# Fitting a helical minibinder to a fungal BTB/POZ domain

The starting design was a 77-residue helical minibinder that the prediction could not seat anywhere on its target with confidence. That target was the BTB (BR-C, ttk and bab)/POZ (Pox virus and Zinc finger) domain from Ceratobasidium sp. AG-Ba. All structures and binding effects described here were computed, and none was measured in a laboratory.

Target sequence: MQSSSTPAPDAKASSSEDKSSSEFNADNEHKVHFYNDGNIVLNLQGRLFRVHKSVLSLHSRVFSDMFSLALPPSDAEDADEVQLHDDALKFARVLDALYKGM

Starting binder: SLFFLAMALDEIIDRYGDGGDADEVIEAFIRQAPYFVGLSERQQDWFIEVFARRFNLSDSNTNRLRSYIRDYVRRNR

Modelled complex:
């Protein structure tokens, strides 16, 4: 009797151990892409990555422009923490490629 | 998703960088509209403004682009 009240969930199905499995620690920080010398924090629904603007800018003109863009003060969110709604595991794969692929 | 959108837009910039016609680059941007679903209006404006700046879009074209994305997101949430 599996399908108790899980209506083919959109993003996270039975989000128990799978989300907090091997890739995130108890504080929801990614075990690989949470660098002590990082200068931007990406918050994906409570899952945290701490990475380098220089790495993102190296691989993306869009991010390079974003980091240089002067946003309105009311929209300028805080100190280099960005809230995102992306899937954290998919995002980890993107970071893998950026940091491995040079 | 926000990072996939950034990468998709990077491909547009690579493809049209020096000689893109405004109508062509706007059409390419609009094809990425599904990636905007789930983004806040601030996030939407962030990408639109970056793109408009890169391709030197007029204010009129930028406003048309913004309106399209807002409408798409509202209808496809």
């Amino acid at each position: 009797m599996q399908s108790s009240s899980t209506p083919a969930p959109d993003a996270k199905a039975s989000s128990s151990e799978d989300k907090s499995s091997s890739e995130f620690n108890a504080d929801n920080e990614h075990k690989v892409h949470f660098y002590n010398d990082g200068n931007i924090v990406l918050n994906l629904q409570g899952r945290l990555f701490r990475v380098h603007k220089s790495v993102l800018s190296l691989h993306s003109r869009v991010f390079s422009d974003m980091f240089s863009l002067a946003l309105p003060p009311s929209d300028a969110e805080d100190a280099d923490e960005v809230q995102l709604h992306d899937d954290a595991l998919k995002f980890a794969r993107v970071l893998d490629a950026l940091y491995k692929g040079m | 998703s926000l990072f996939f959108l950034a990468m998709a837009l990077d491909e547009i910039i690579d493809r049209y960088g020096d000689g893109g016609d405004a109508d062509e680059v706007i059409e390419a941007f609009i094809r990425q509209a599904p990636y905007f679903v789930g983004l806040s209006e601030r996030q939407q404006d962030w990408f639109i403004e970056v793109f408009a700046r890169r391709f030197n879009l007029s204010d009129s074209n930028t406003n048309r682009l913004r309106s399209y994305i807002r409408d798409y997101v509202r209808r496809n949430r």

Each candidate carried replacements in the binder and was compared with the parent sequence, meaning the best design up to that point.

## Helix 1 and positions around the binder

The first candidate combined A6L in helix 1 with F47L in helix 3, and its predicted effect on binding was unfavorable. One side chain grew while the other lost its aromatic ring. Neither design had a dependable placement on the target, so contacts could not explain the result.

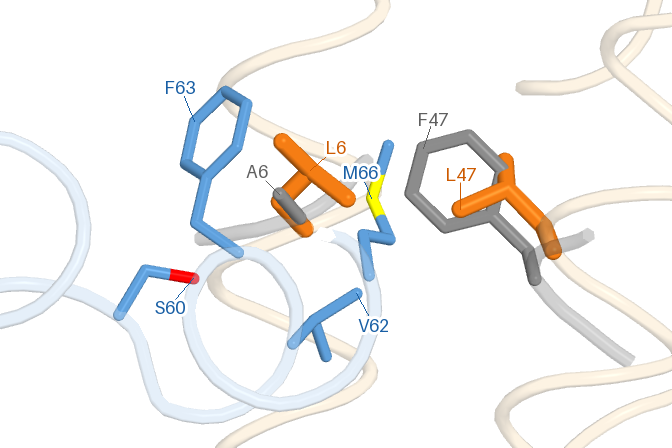
A6L and F47L with target Ser60, Val62, Phe63 and Met66, showing old side chains in gray, new ones in orange and target residues in blue. Each close-up shows one of several predicted models, with close polar atoms joined by dashes; only those that persist from model to model count as bonds in the text.

Swapped into the parent sequence, S40T left predicted binding about the same. Threonine kept the hydroxyl at this loop position and added a methyl group, and the binder's placement stayed uncertain.

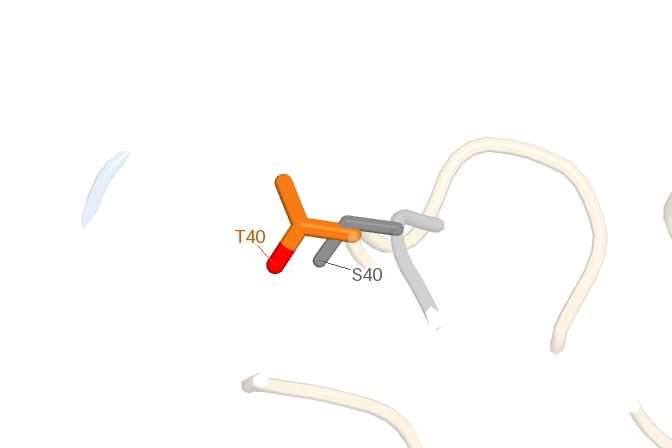
S40T, with no target residue close enough to draw.

Benchmarked against the parent sequence, a candidate with D10N and V50A ranked lower for predicted binding. It removed a negative charge from helix 1 and shortened a side chain in helix 3. This comparison alone could not separate the two effects.

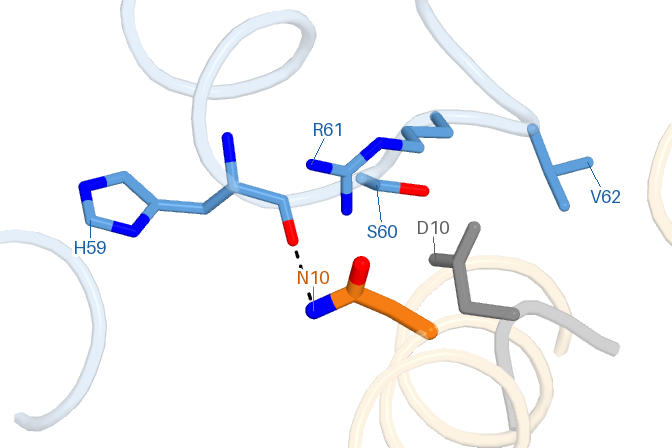
D10N with target His59, Ser60, Arg61 and Val62.

S1K together with L9V was a predicted regression. The N-terminal residue gained a positive side chain, and position 9 received a branched residue less suited to helices than leucine. No reliable interface was available to show which mattered.

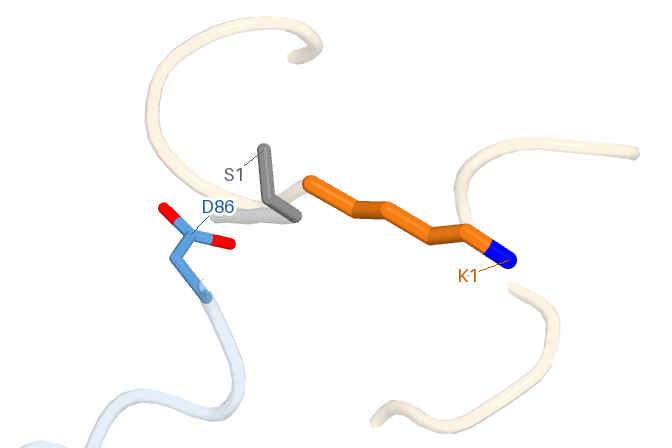
S1K with target Asp86.

The binder was next altered by E41K, and its modelled grip stayed much as it was. Reversing this charge in helix 3 did not settle the binder on the target.

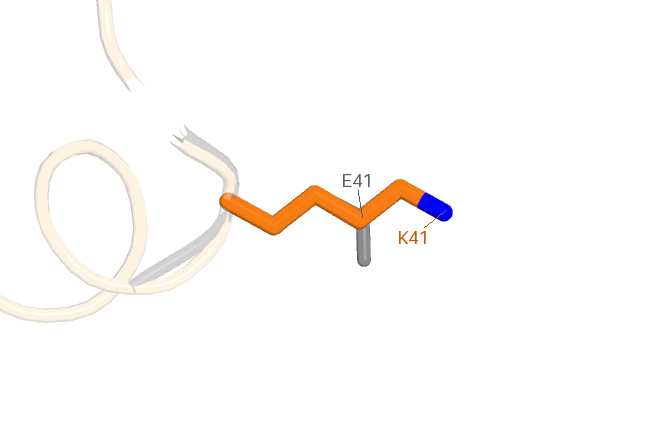
E41K, with the old binder laid onto the new pose and no target residue close enough to draw.

With D10E and R53L, predicted binding deteriorated. The acid at position 10 became longer, while a hydrocarbon replaced a positive charge in helix 3. The pose remained unresolved, and neither replacement could be singled out.

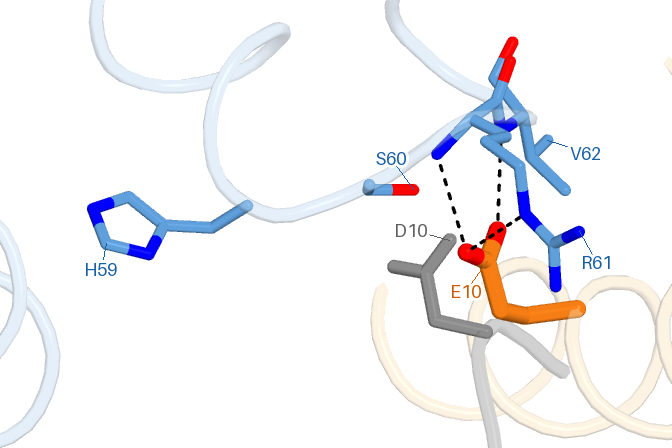
D10E with target His59, Ser60, Arg61 and Val62.

For L2R, the computed effect on binding was unfavorable. A long, charged side chain replaced a hydrophobic one at the start of helix 1. That would be costly if the position needed burial, although the uncertain pose could not establish this.

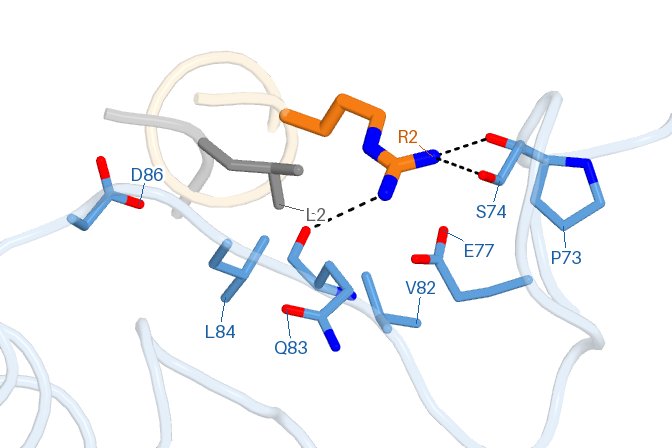
L2R with target residues including Glu77, Val82, Leu84 and Asp86.

Introduced into helix 4, D71S did not appreciably alter predicted binding. Trading the acid for a small, neutral side chain left the binder without a clear site.

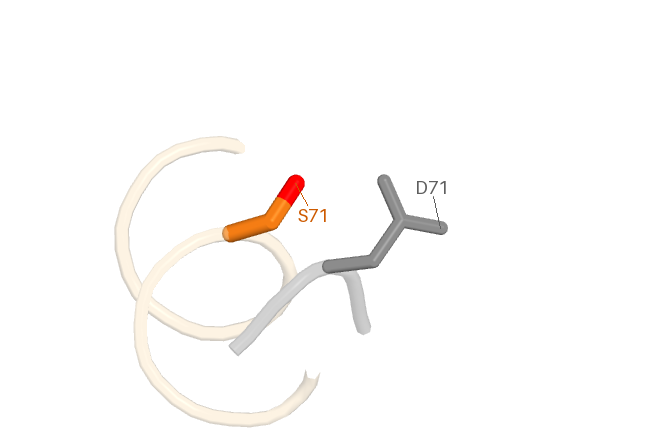
D71S, with no target residue close enough to draw.

Set against the parent sequence, F3Y ranked lower for predicted binding. Tyrosine added only a hydroxyl to this helix 1 ring. Burying such a group without a hydrogen-bond partner is expensive, but no trustworthy contacts confirmed that explanation. The starting design remained the parent sequence.

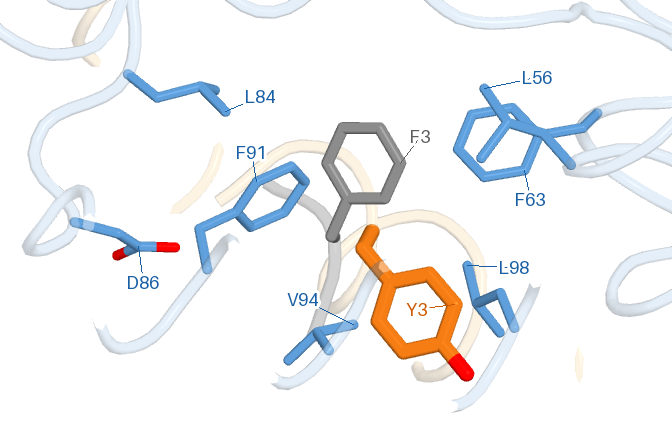
F3Y with target residues including Phe63, Leu84, Phe91, Val94 and Leu98.

## The middle of helix 3 and the N-terminal end

V50A on its own was a predicted improvement and was carried forward. The binder now had a credible pose, with Ala50 resting against target Asp65 and Met66. Alanine is small and favors helices, so it plausibly let helix 3 approach more closely than valine had. Because V50A had fared worse when paired with D10N, the comparison also suggested that binder Asp10 was worth keeping.

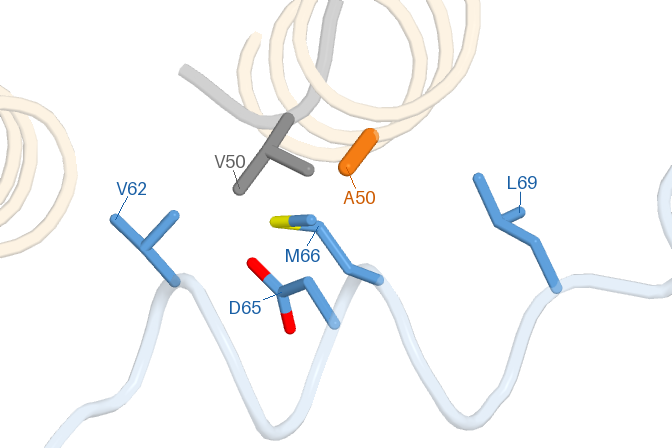
V50A with target Val62, Asp65, Met66 and Leu69.

The new parent sequence was altered by L2V, and its predicted grip was essentially unchanged. Leu2 had touched target Phe63, Val82 and Leu84, whereas the shorter Val2 kept only Leu84 and made a backbone hydrogen bond to Asp86. Elsewhere, binder Arg54 met target Asp65 and binder Leu9 left target Val62. Gains and losses apparently balanced, and Leu2 stayed.

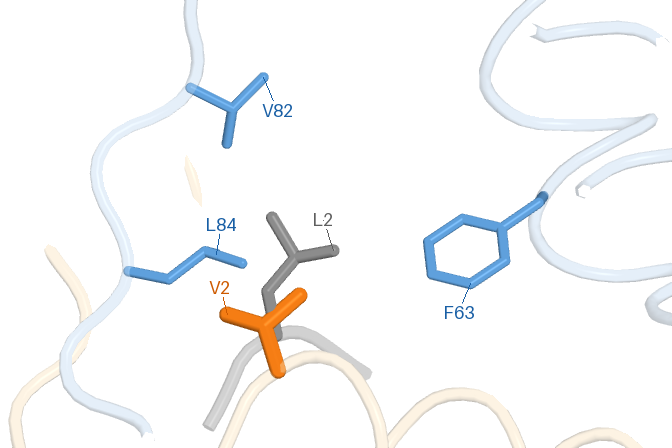
L2V with target Phe63, Val82 and Leu84.

With F4W, predicted binding held steady. Phe4 had only grazed target Asp86, and Trp4 made no lasting contact, so the larger ring seemed to have nothing to fill. Phe4 was retained.

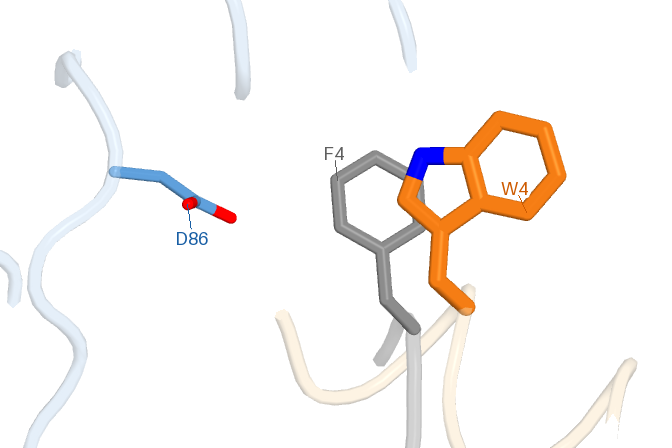
F4W with target Asp86.

For F47V, the predicted effect was favorable, and the candidate became the parent sequence. Phe47 had leaned on target Val62 and Met66, while Val47 touched only Met66. Binder Leu2 shifted from target Phe63 to Met66, binder Arg54 reached target Asp65, and binder Leu9 lost target Val62. Removing the ring may have let the helices settle around Met66, though the contacts did not clearly account for the gain.

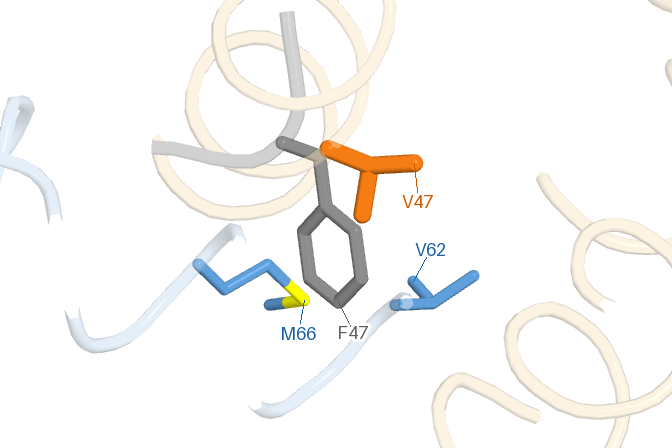
F47V with target Val62 and Met66.

Swapped into this parent sequence, A50I severely impaired predicted binding. Ala50 had sat against target Asp65 and Met66, but with Ile50 the binder could no longer be placed reliably. Isoleucine, like the original valine, branches right beside the backbone, and that bulk probably did not fit against the target helix. Ala50 stayed.

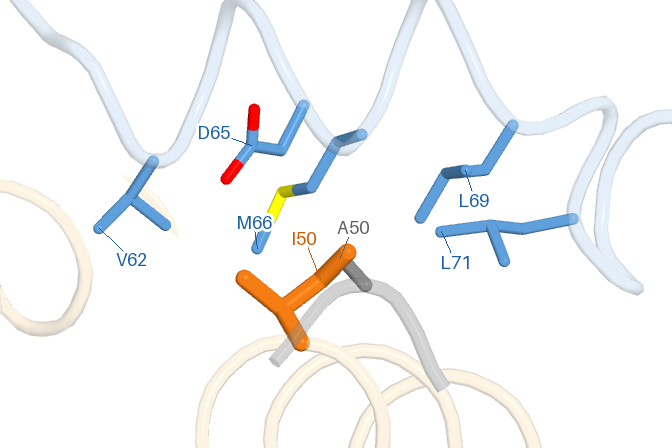
A50I with target Val62, Asp65, Met66, Leu69 and Leu71.

## Along helix 3 and its surroundings

Benchmarked against the parent sequence, Q43V ranked higher for predicted binding and was kept. Gln43 had hydrogen-bonded to the backbone of target Gln83, whereas Val43 merely brushed Val82 and Gln83 on that strand. Binder Leu2 regained target Phe63, Leu9 regained target Val62, and Arg42 met target Leu71. In exchange, binder Phe3 lost target Phe91, and binder Asp10 lost its packing and backbone hydrogen bond with target Val62. A compact, nonpolar side chain may have allowed a better overall fit, outweighing the lost hydrogen bonds.

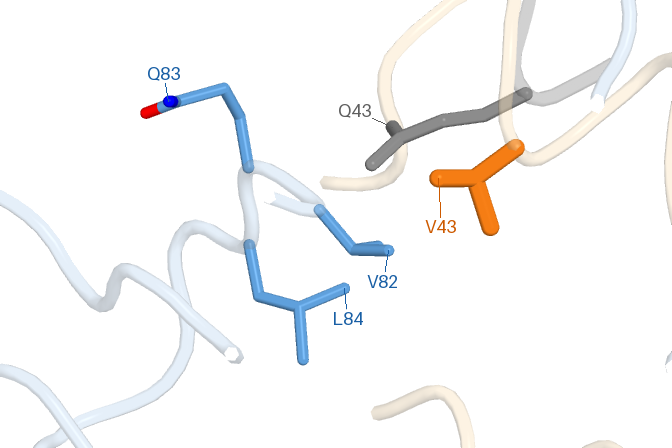
Q43V with target Val82, Gln83 and Leu84.

S40T combined with F55Y was a predicted improvement, and both were carried forward. Ser40 had made no persistent contact, while Thr40 lightly touched target Gln83 and His85. Position 55 in helix 3 lacked steady target contact with either ring. Binder Asp10 also recovered its hydrogen bond to the backbone of target Val62. S40T alone had been neutral, but in a design with no settled pose, so neither replacement could take the credit.

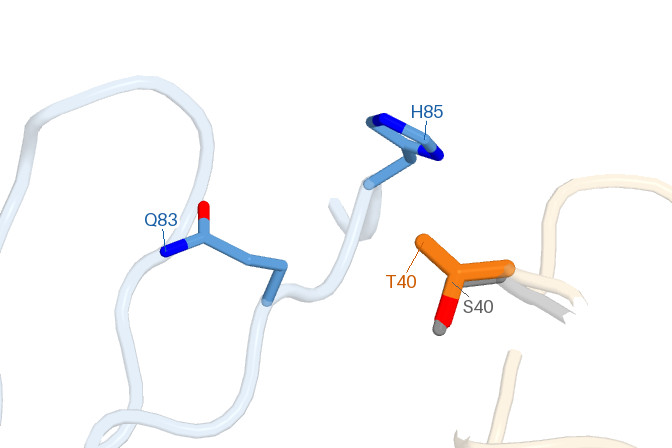
S40T with target Gln83 and His85.

The binder was then altered by A50M, which loosened its modelled grip. Met50 kept alanine's contacts with target Asp65 and Met66 and also reached Val62. However, binder Asp10 lost its salt bridge to target Arg61, and binder Arg54 came near that same positive residue. Flexible methionine was apparently accommodated more easily than isoleucine, but at the expense of nearby charge pairing. Ala50 was retained.

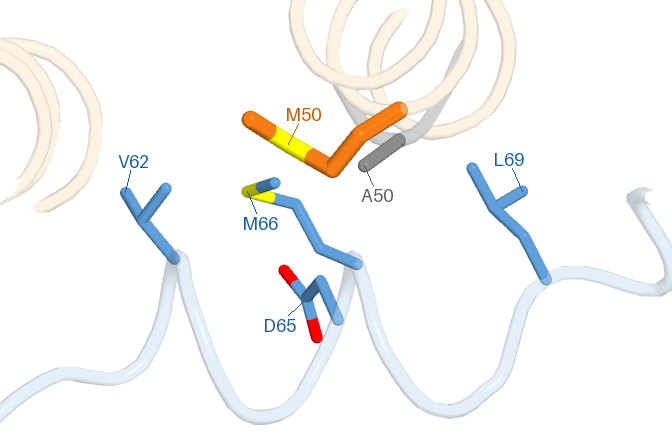
A50M with target Val62, Asp65, Met66 and Leu69.

With E24D, predicted binding stayed about level. Neither acid at this helix 2 position made steady contact with the target, consistent with the indifference to length. Glu24 was kept.

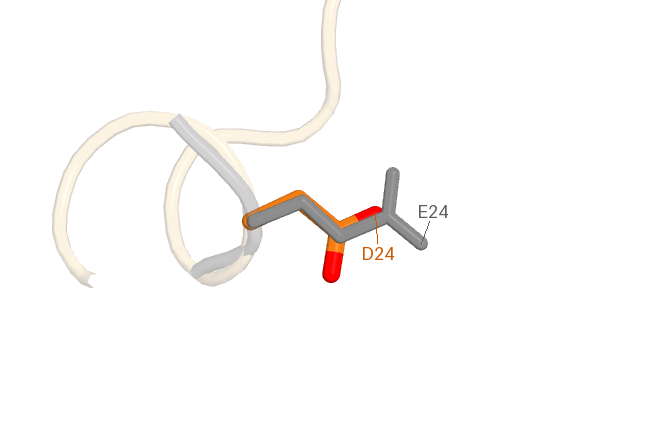
E24D, with no target residue close enough to draw.

## The whole interface

The best design carried S40T, Q43V, F47V, V50A and F55Y. It ranked far above the start for predicted binding, and its interface was modelled with confidence.

Final binder: SLFFLAMALDEIIDRYGDGGDADEVIEAFIRQAPYFVGLTERVQDWVIEAFARRYNLSDSNTNRLRSYIRDYVRRNR

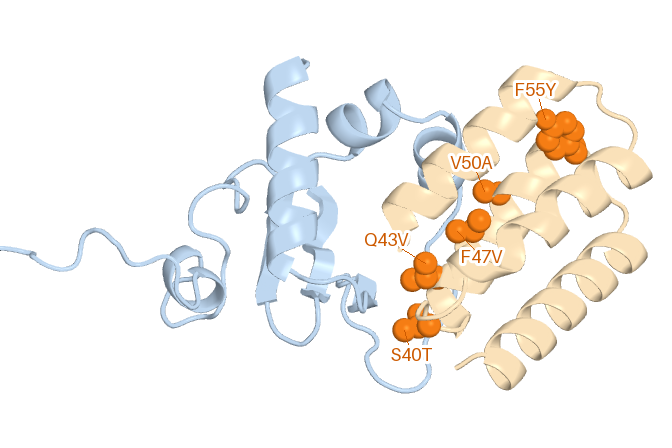
The final complex, with the target in pale blue, the binder in pale orange and side chains that differ from the start as orange spheres.

The predictions favored hydrophobic side chains on binder helices 1 and 3, gathered around target Val62, Phe63 and Met66. In helix 1, Leu2 lay against target Phe63, Met66 and Leu84, and Phe3 against Phe63, Val94 and Leu98, with binder Ala6 and Leu9 covering target Val62. In helix 3, Trp46 contacted target Met66, Phe67, Leu71, Pro72 and Val82 and hydrogen-bonded to the Met66 backbone. Trp46 was never varied, so its importance was inferred from structure alone. Along that same helix, compact side chains fared best: Val43 against target Leu84, Val47 against Met66, and Ala50 against Asp65 and Met66.

Complementary polar groups bordered this core. Binder Asp10 and Asp14 formed salt bridges with target Arg61, and Asp10 also hydrogen-bonded to Ser60 and the neighboring backbone. Binder Arg54 paired with target Asp65, while binder Arg42 lay along the target loop containing Pro72.

The predictions argued against arginine at binder position 2, tyrosine at position 3, losing the aspartate at position 10, and extra bulk at position 50, especially branching beside the backbone. Overall, they favored a close-fitting nonpolar face with small residues toward target Met66, acids toward Arg61 and a basic side chain toward Asp65.